The target is a DUF4286 domain-containing protein from Capnocytophaga, possibly one domain of it: MYIYNLTSVVSIEVQKQWLDWLKNEYALSIKNKGQIDEIRVFKILNLEKEHTYAIHHQTSSPQNLMSFIQEDIPKIQAECFRKFSDKVLMFGTELKEIEL

The starting binder is a nanobody: EVQLVESGGRLVRTGGSLRLSCAASGFTFSNYLMGWFRQAPGKEREVVAAIYRSDSVATHASFVKGRFTISRDNAKNTVYLQMNSLKPEDTAVYYCAAYNVFARSPSEALIYWGQGTQVTVSS

Predicted complex (target, then binder):
């Protein structure tokens, strides 16, 4: 299993609107392309990061993951900038599941 | 060293046109999301437009749709804002911004800002 983890630092003043955007537009548009099988969103529980979120984009295909990162992430970032300005900052890493 | 230098801001009459430029250095220009922001006196800075790689990945704020167009020239490491049908409410300092959409850590997720260029639209 492969994951692109996108960590998002979200200002409190846009947090509600950002979560609504994730639910109503973000997840649906990504899944409709068929490259990402599942999206999960986690709130990071550290005190200093109480409004920081991890977005996991999961697929079984490493080729689909790379295509998603190269083609879709820049478009997503541009739309996020348009809607939320510098109130949301994101950084991400590619992950491969290690079975124990 | 990352540098963003805006130019082209000046006084123009209502209905006029203006082209802003932002020269970038110190990073791999084609890998960054480039944007224009503006800040009017007493207001928060707001996004005007953003572009990644080419015009096909460009977005504009709803308040400027149809009047302003962002573009970039990757060979010249320069981003532009073409501003048409200017209104007095467009009066602001306009800032160029650069953002690494492939940032892997908090330190790479910093937004780089230019010093700004003043646009004043008279009635």
């Amino acid at each position: 299993m492969y994951i692109y983890n996108l960590t998002s630092v979200v200002s409190i003043e846009v947090q509600k609107q950002w979560l609504d955007w994730l639910k109503n537009e973000y997840a649906l548009s990504i899944k409709n392309k068929g490259q990402i099988d599942e999206i999960r969103v986690f709130k990071i529980l550290n005190l200093e990061k109480e409004h920081t979120y991890a977005i996991h984009h999961q697929t079984s295909s490493p080729q689909n993951l790379m295509s998603f990162i190269q083609e879709d992430i820049p478009k997503i970032q541009a739309e996020c900038f348009r809607k939320f300005s510098d109130k949301v900052l994101m950084f991400g890493t590619e992950l491969k599941e290690i079975e124990l | 060293e990352v540098q963003l230098v805006e130019s082209g801001g000046r006084l123009v009459r209502t209905g006029g046109s203006l082209r802003l430029s932002c020269a970038a250095s110190g990073f791999t220009f084609s890998n960054y999301l480039m944007g224009w922001f503006r800040q009017a006196p007493g207001k928060e800075r707001e996004v005007v437009a953003a572009i990644y790689r080419s015009d096909s990945v460009a977005t504009h704020a709803s308040f400027v749709k149809g009047r302003f167009t962002i573009s970039r020239d990757n060979a010249k490491n320069t981003v532009y804002l073409q501003m048409n049908s200017l209104k007095p409410e467009d009066t602001a300092v306009y800032y160029c911004a650069a953002y690494n959409v492939f940032a892997r850590s908090p330190s790479e997720a910093l937004i780089y800002w230019g010093q700004g260029t003043q646009v004043t639209v008279s009635s």

The site combines a target helix, running through I69 to R82, with a strand from V88 to E94, the loop between them and nearby E13. The binder's CDR1 and CDR2 face the helix, its framework reaches the loop, and CDR3 spans helix and strand. Residues are numbered sequentially along each chain, not by an antibody scheme. All structures and effects on binding described here come from computation, and none is measured.

What happens when the starting binder takes A to F at position 50 in CDR2 and V to F at position 101 in CDR3? Predicted affinity decreases sharply. A50 only grazes target F81, while V101 rests against target P74 and Q77. The candidate cannot be placed reliably on the target, so its new contacts are unknown. Either ring may be too bulky to fit against the helix.

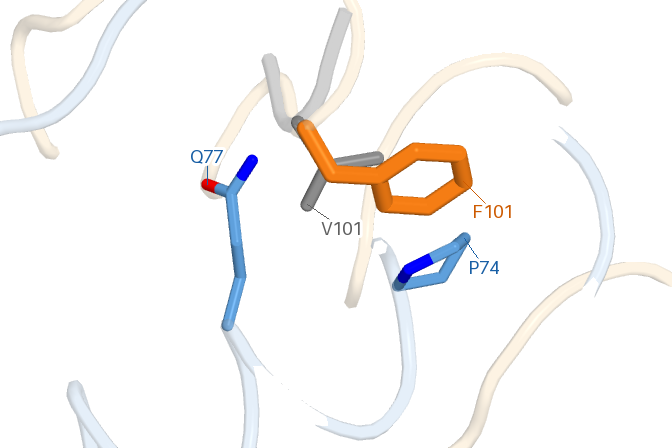
V to F at position 101 is shown beside target P74 and Q77, with the old side chain gray, the new one orange and target residues blue. Throughout, dashed lines are the polar contacts of just the one model drawn; the text follows the consensus of the predictions, so the two can differ.

How does CDR3 respond to V to W at position 101 together with R to S at position 104? The pair is expected to reduce affinity greatly, and no dependable complex emerges. Tryptophan puts a large ring where valine meets the target helix, and serine cannot keep the salt bridge from R104 to target E94. Crowding, the lost charge or both could be responsible.

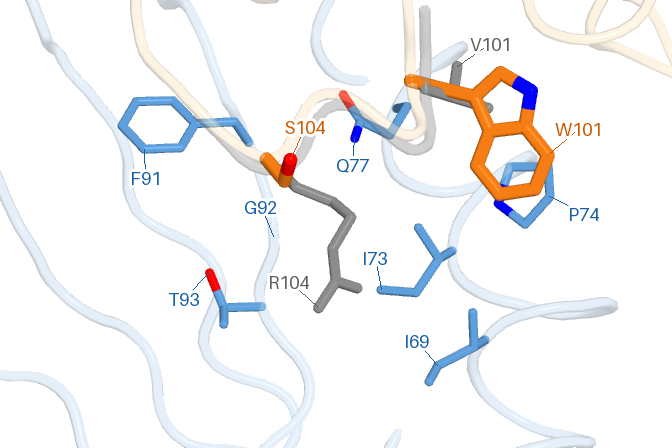
V to W at position 101 and R to S at position 104 appear with target residues including P74, Q77, F91 and T93.

What follows from Y to H at position 99 and A to W at position 109, both in CDR3? The result is a large predicted loss. Y99 originally donates or accepts a hydrogen bond at the backbone of target M90, and A109 lies against target F91. Histidine may fall short of that backbone and tryptophan may crowd the strand, but the candidate's placement is too uncertain to tell.

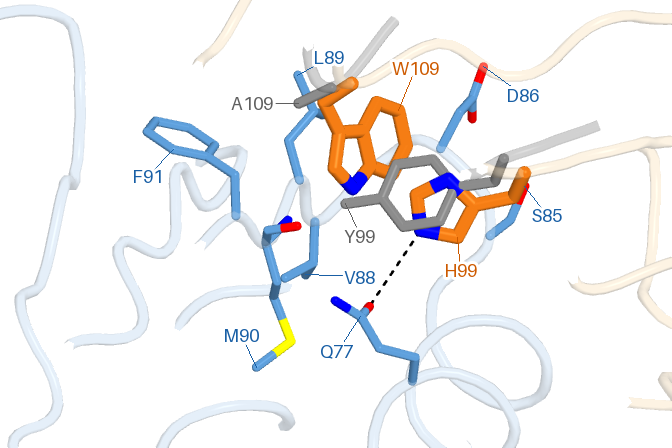
A to W at position 109 and Y to H at position 99 are drawn with target residues including Q77, L89, M90 and F91.

Does F to I at position 102 in CDR3 help or hurt? It is expected to hurt. F102 contacts I69 and P74 on the target helix, whereas isoleucine makes no lasting contact with the target. Both side chains are hydrophobic, so the reach and flat face of the ring probably matter here.

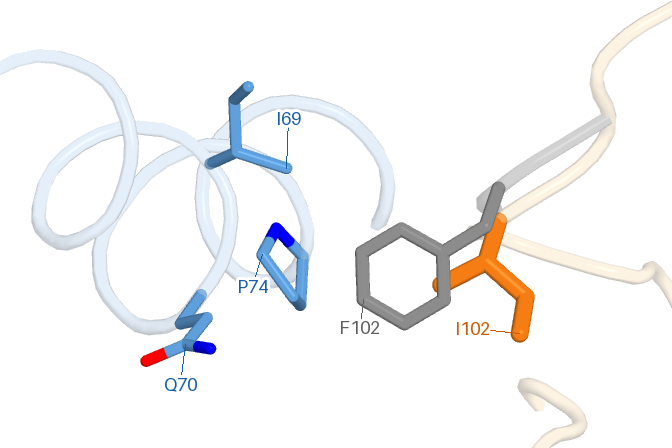
F to I at position 102 is shown near target I69, Q70 and P74.

What is the effect of Y to V at position 52 in CDR2 with A to Y at position 109? Together they are predicted to weaken binding. Valine still touches target P74, and tyrosine contacts target L89 as well as F91. Binder R53 also gains hydrogen bonds to target Q70, and binder Y99 settles against target Q77. These added contacts do not explain the loss, and neither substitution can be singled out.

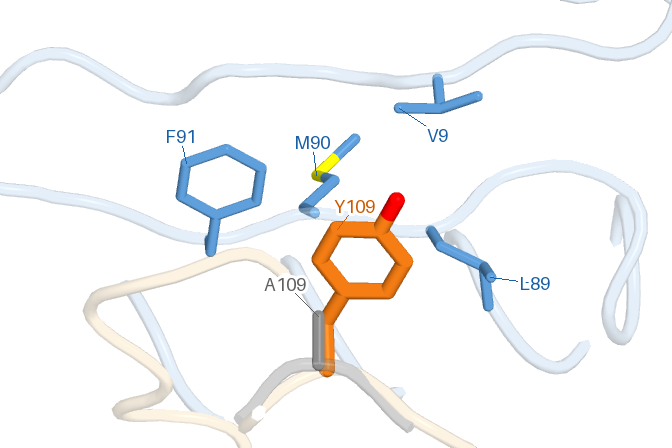
A to Y at position 109 appears beside target V9, L89, M90 and F91.

How does a candidate fare with Y to E at position 99 and S to G at position 105, both in CDR3? Its predicted affinity decreases steeply, and its bound arrangement is unresolved. Y99 hydrogen-bonds to the backbone of target M90, while S105 just brushes target F91. Glutamate may bring a poorly compensated charge into the interface, and glycine may loosen the loop.

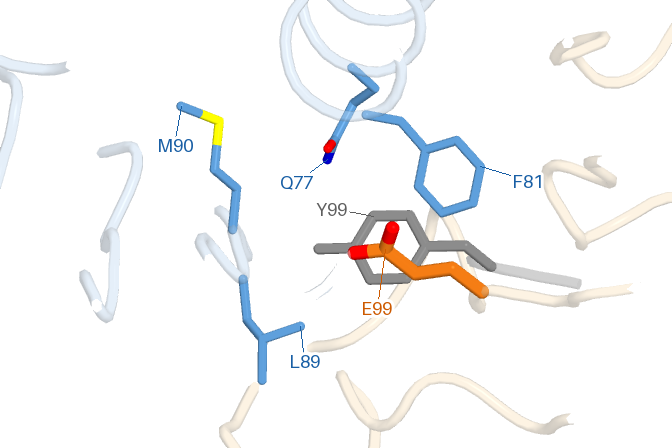
Y to E at position 99 is drawn among target Q77, F81, L89 and M90.

What does Y to F at position 52 do on its own? It is expected to enhance affinity, and this candidate becomes the running best. Both rings lie against target P74, so the contacts alone do not account for the gain. One plausible reading is that proline suits an aromatic face, while the tyrosine hydroxyl is costly to remove from water.

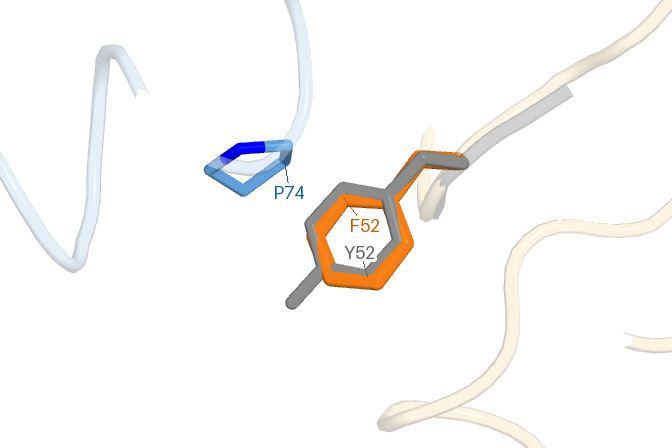
Y to F at position 52 is shown next to target P74.

With F52 carried forward, what comes of P to W at position 106 in CDR3? Predicted affinity decreases. Tryptophan keeps proline's contact with target F91 and also reaches target T7, V9 and K49. However, binder A109 parts from F91, and the backbone of binder V101 loses a hydrogen bond to target Q77. Proline may hold CDR3 in a shape that is worth more than the extra surface.

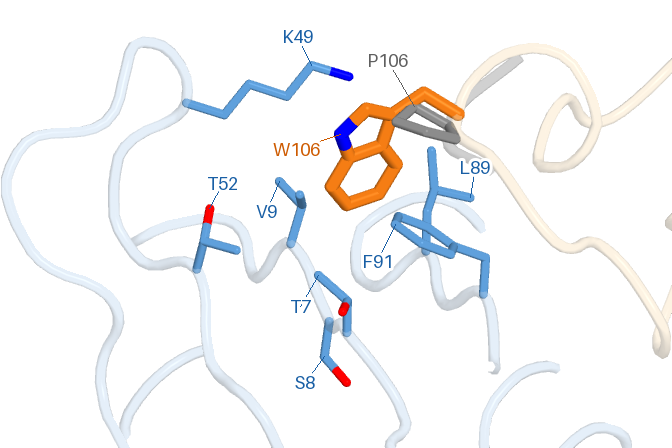
P to W at position 106 appears with target residues including T7, V9, K49 and F91.

What about F to L at position 52 combined with A to G at position 103 in CDR3? This is predicted to weaken binding severely, leaving no trustworthy model of the complex. In the running best, F52 meets target P74, while A103 touches target F91 and forms a backbone-to-backbone hydrogen bond with target G92. Glycine could still form that bond, but it lacks the methyl group and is more flexible. Losing the ring at position 52 may also contribute.

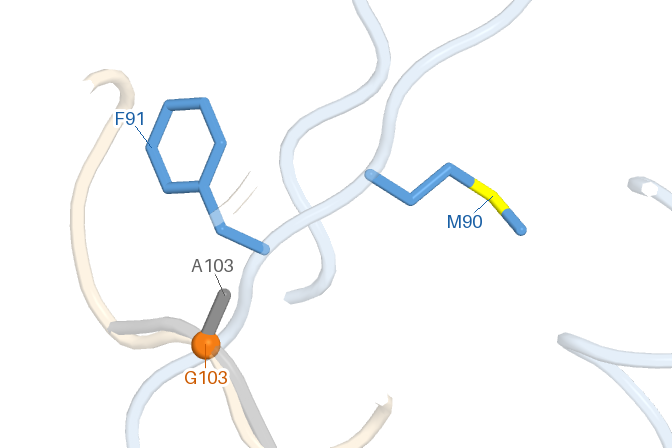
A to G at position 103 is drawn beside target M90 and F91.

How does V to L at position 101 compare with the running best? It brings a large predicted loss. Leucine retains the packing and backbone hydrogen bond with target Q77 but loses target P74, and the neighboring binder F102 comes away from target I69. The short, branched valine seems to fit the helix in a way that also positions its neighbor.

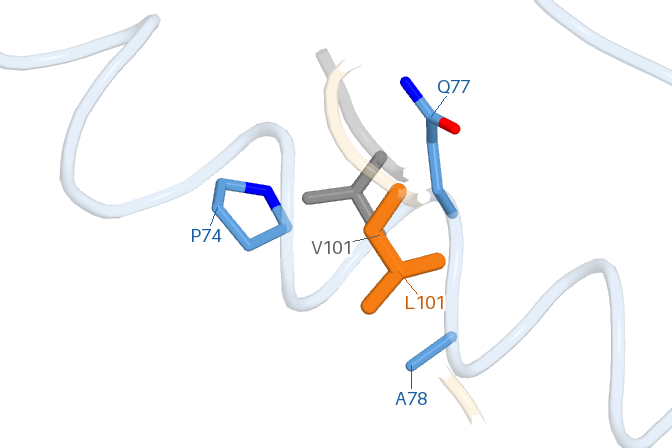
V to L at position 101 is shown with target P74, Q77 and A78.

What results from T to Y at position 59 in CDR2 plus R to L at position 104? The pair is expected to hurt considerably. T59 sits against target R82, and R104 touches target T93 while pairing with target E94. Leucine cannot form that salt bridge, and tyrosine may crowd the helix. Without a reliable structure for the candidate, both remain conjectures.

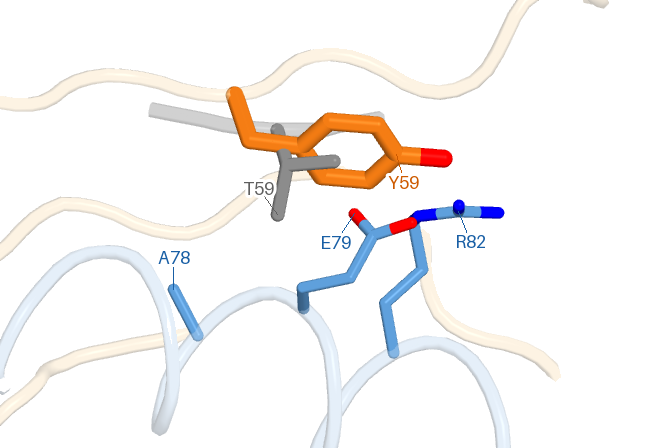
T to Y at position 59 appears near target A78, E79 and R82.

What happens with V to I at position 57 in CDR2 and Y to K at position 99? Predicted affinity increases greatly, and both substitutions join F52 in the running best. Isoleucine keeps valine's contact with target K75 and extends to P74. Lysine gives up the hydrogen bond to the target M90 backbone, forms one with target Q77 and lies against target F81, an arrangement that suits a hydrocarbon stem with a polar tip. Binder V101 also gains target I73, although binder E44 comes close to the like-charged target E13. This candidate alone cannot divide the credit between the two substitutions.

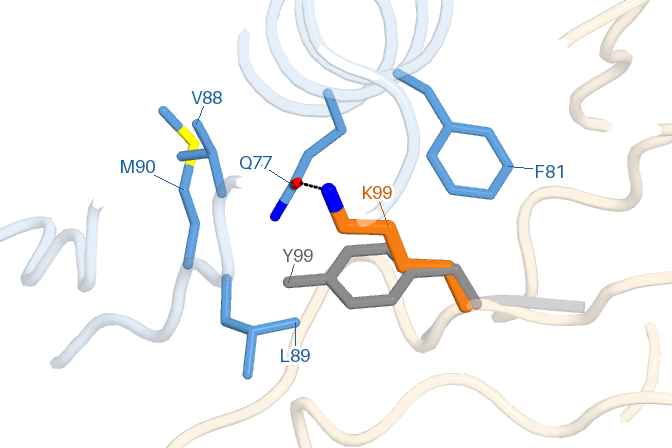
Y to K at position 99 is drawn among target Q77, F81, V88, L89 and M90.

On this new background, how do R to T at position 104 and P to G at position 106 perform? They are expected to reduce affinity sharply, and the binder's position on the target becomes uncertain. Threonine has no charge to offer target E94, and glycine lacks the rigid ring that rests on target F91. Either change could loosen the hold of CDR3 on the strand.

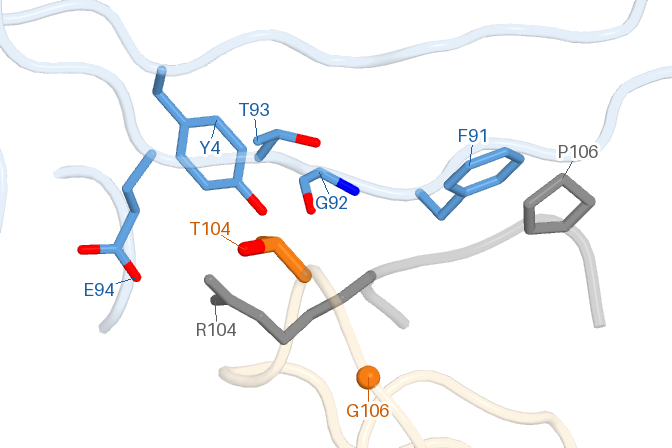
R to T at position 104 and P to G at position 106 are shown with target Y4, F91, G92, T93 and E94.

What is the outcome of A to K at position 109? The predicted loss is large. Alanine touches target F91, but lysine finds no stable partner. Binder L110 now meets target L89 and F91, while binder F102, A103 and I111 lose their respective contacts with target P74, F91 and D86. A long, charged side chain beside this hydrophobic patch appears to rearrange much of CDR3.

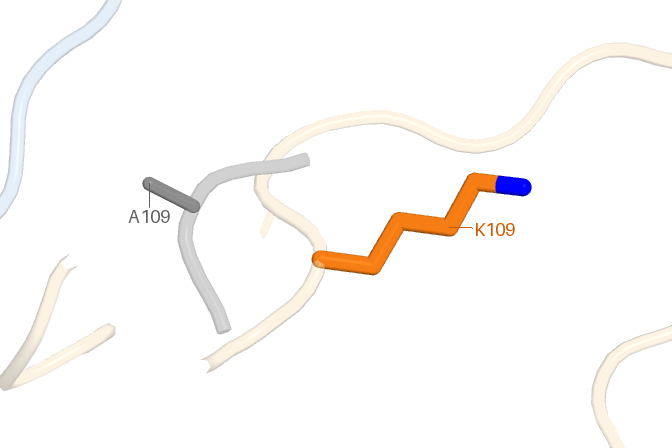
A to K at position 109 is shown with the old binder laid onto the new pose and no target residue close enough to draw.

Which way does K to A at position 99 move the prediction? It is predicted to weaken binding. Alanine keeps neither the hydrogen bond to target Q77 nor the contact with target F81, presumably because it is too short. This suggests that the lysine side chain contributes in its own right, though it does not show how much of the earlier gain comes from I57.

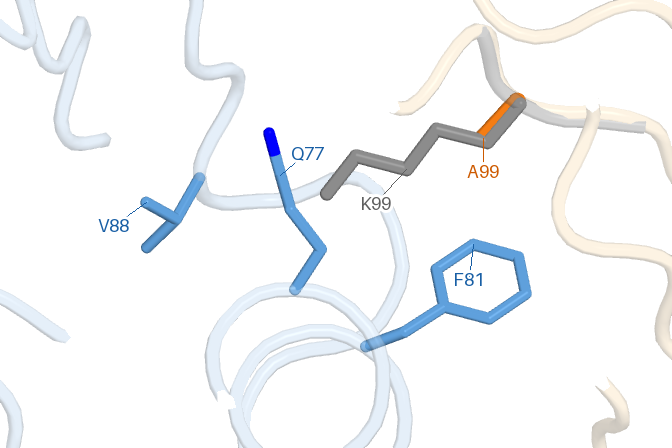
K to A at position 99 appears beside target Q77, F81 and V88.

What does V to L at position 101 do now that I57 and K99 are present? Predicted affinity again decreases steeply. Leucine touches target P74 and Q77 but loses target I73 and the backbone hydrogen bond to Q77. Binder F102 once more leaves target I69, and binder R45 loses its salt bridge to target D86. Moving binder E44 away from target E13 apparently does not compensate.

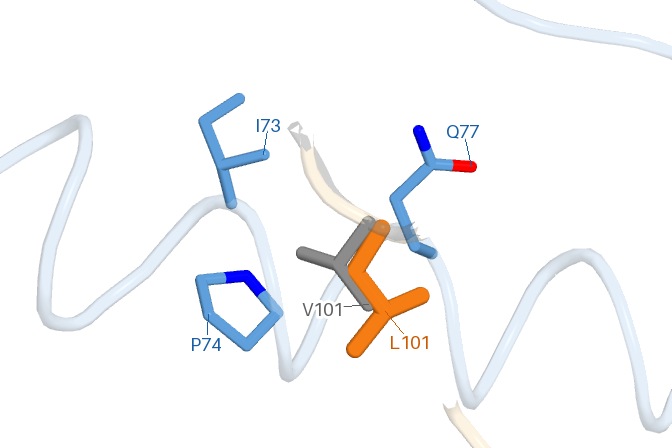
V to L at position 101 is drawn with target I73, P74 and Q77.

How does I to K at position 111 in CDR3 affect the design? It is expected to reduce affinity. Lysine preserves isoleucine's contacts with target F81 and D86 but not L89. Binder A109 picks up L89, yet binder K99 loses target F81 and binder A103 loses target F91. Despite the acidic D86 nearby, no salt bridge from the new lysine appears, and a branched hydrophobic side chain seems the better fit.

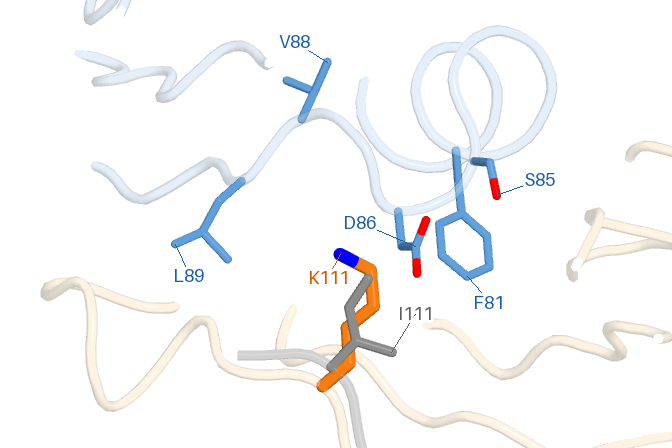
I to K at position 111 is shown among target F81, S85, D86, V88 and L89.

The overall best design carries Y to F at position 52, V to I at position 57 and Y to K at position 99. Its interface is modelled with confidence, and its predicted gain over the starting binder is large. Its sequence is: EVQLVESGGRLVRTGGSLRLSCAASGFTFSNYLMGWFRQAPGKEREVVAAIFRSDSIATHASFVKGRFTISRDNAKNTVYLQMNSLKPEDTAVYYCAAKNVFARSPSEALIYWGQGTQVTVSS

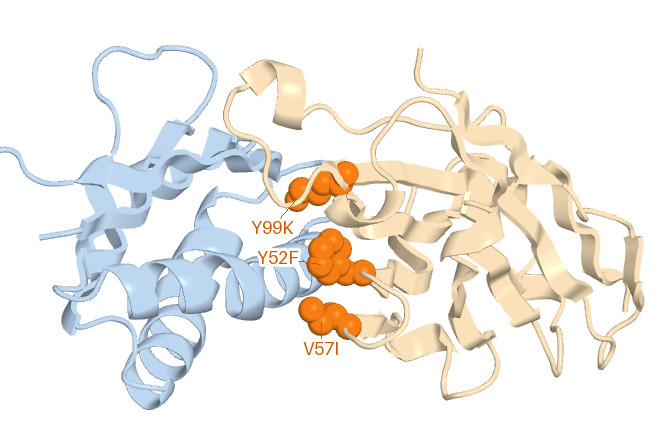
The whole final complex is shown with the target pale blue, the binder pale orange and the side chains that differ from the start as orange spheres.

Along the target helix, the predictions favor closely fitted hydrophobic side chains. Binder F52, I57, V101 and F102 surround target P74, with phenylalanine preferred at positions 52 and 102 and compact valine at 101. At position 99 they favor lysine, which can hydrogen-bond to target Q77 while lying against F81.

Along the strand and loop, they favor small binder residues, A103, P106 and A109, around target F91, and hydrophobic I111 between target F81 and L89. Salt bridges from binder R104, R45 and E44 to target E94, D86 and K87, respectively, complete the modelled interface, although none is tested alone. The changes to avoid are extra bulk at positions 101 and 106, lysine at 109 or 111, and shortening the side chain at 99 or 102. Large rings at 109, glycines in CDR3 and replacements for R104 also look unfavorable, but that evidence comes only from paired substitutions.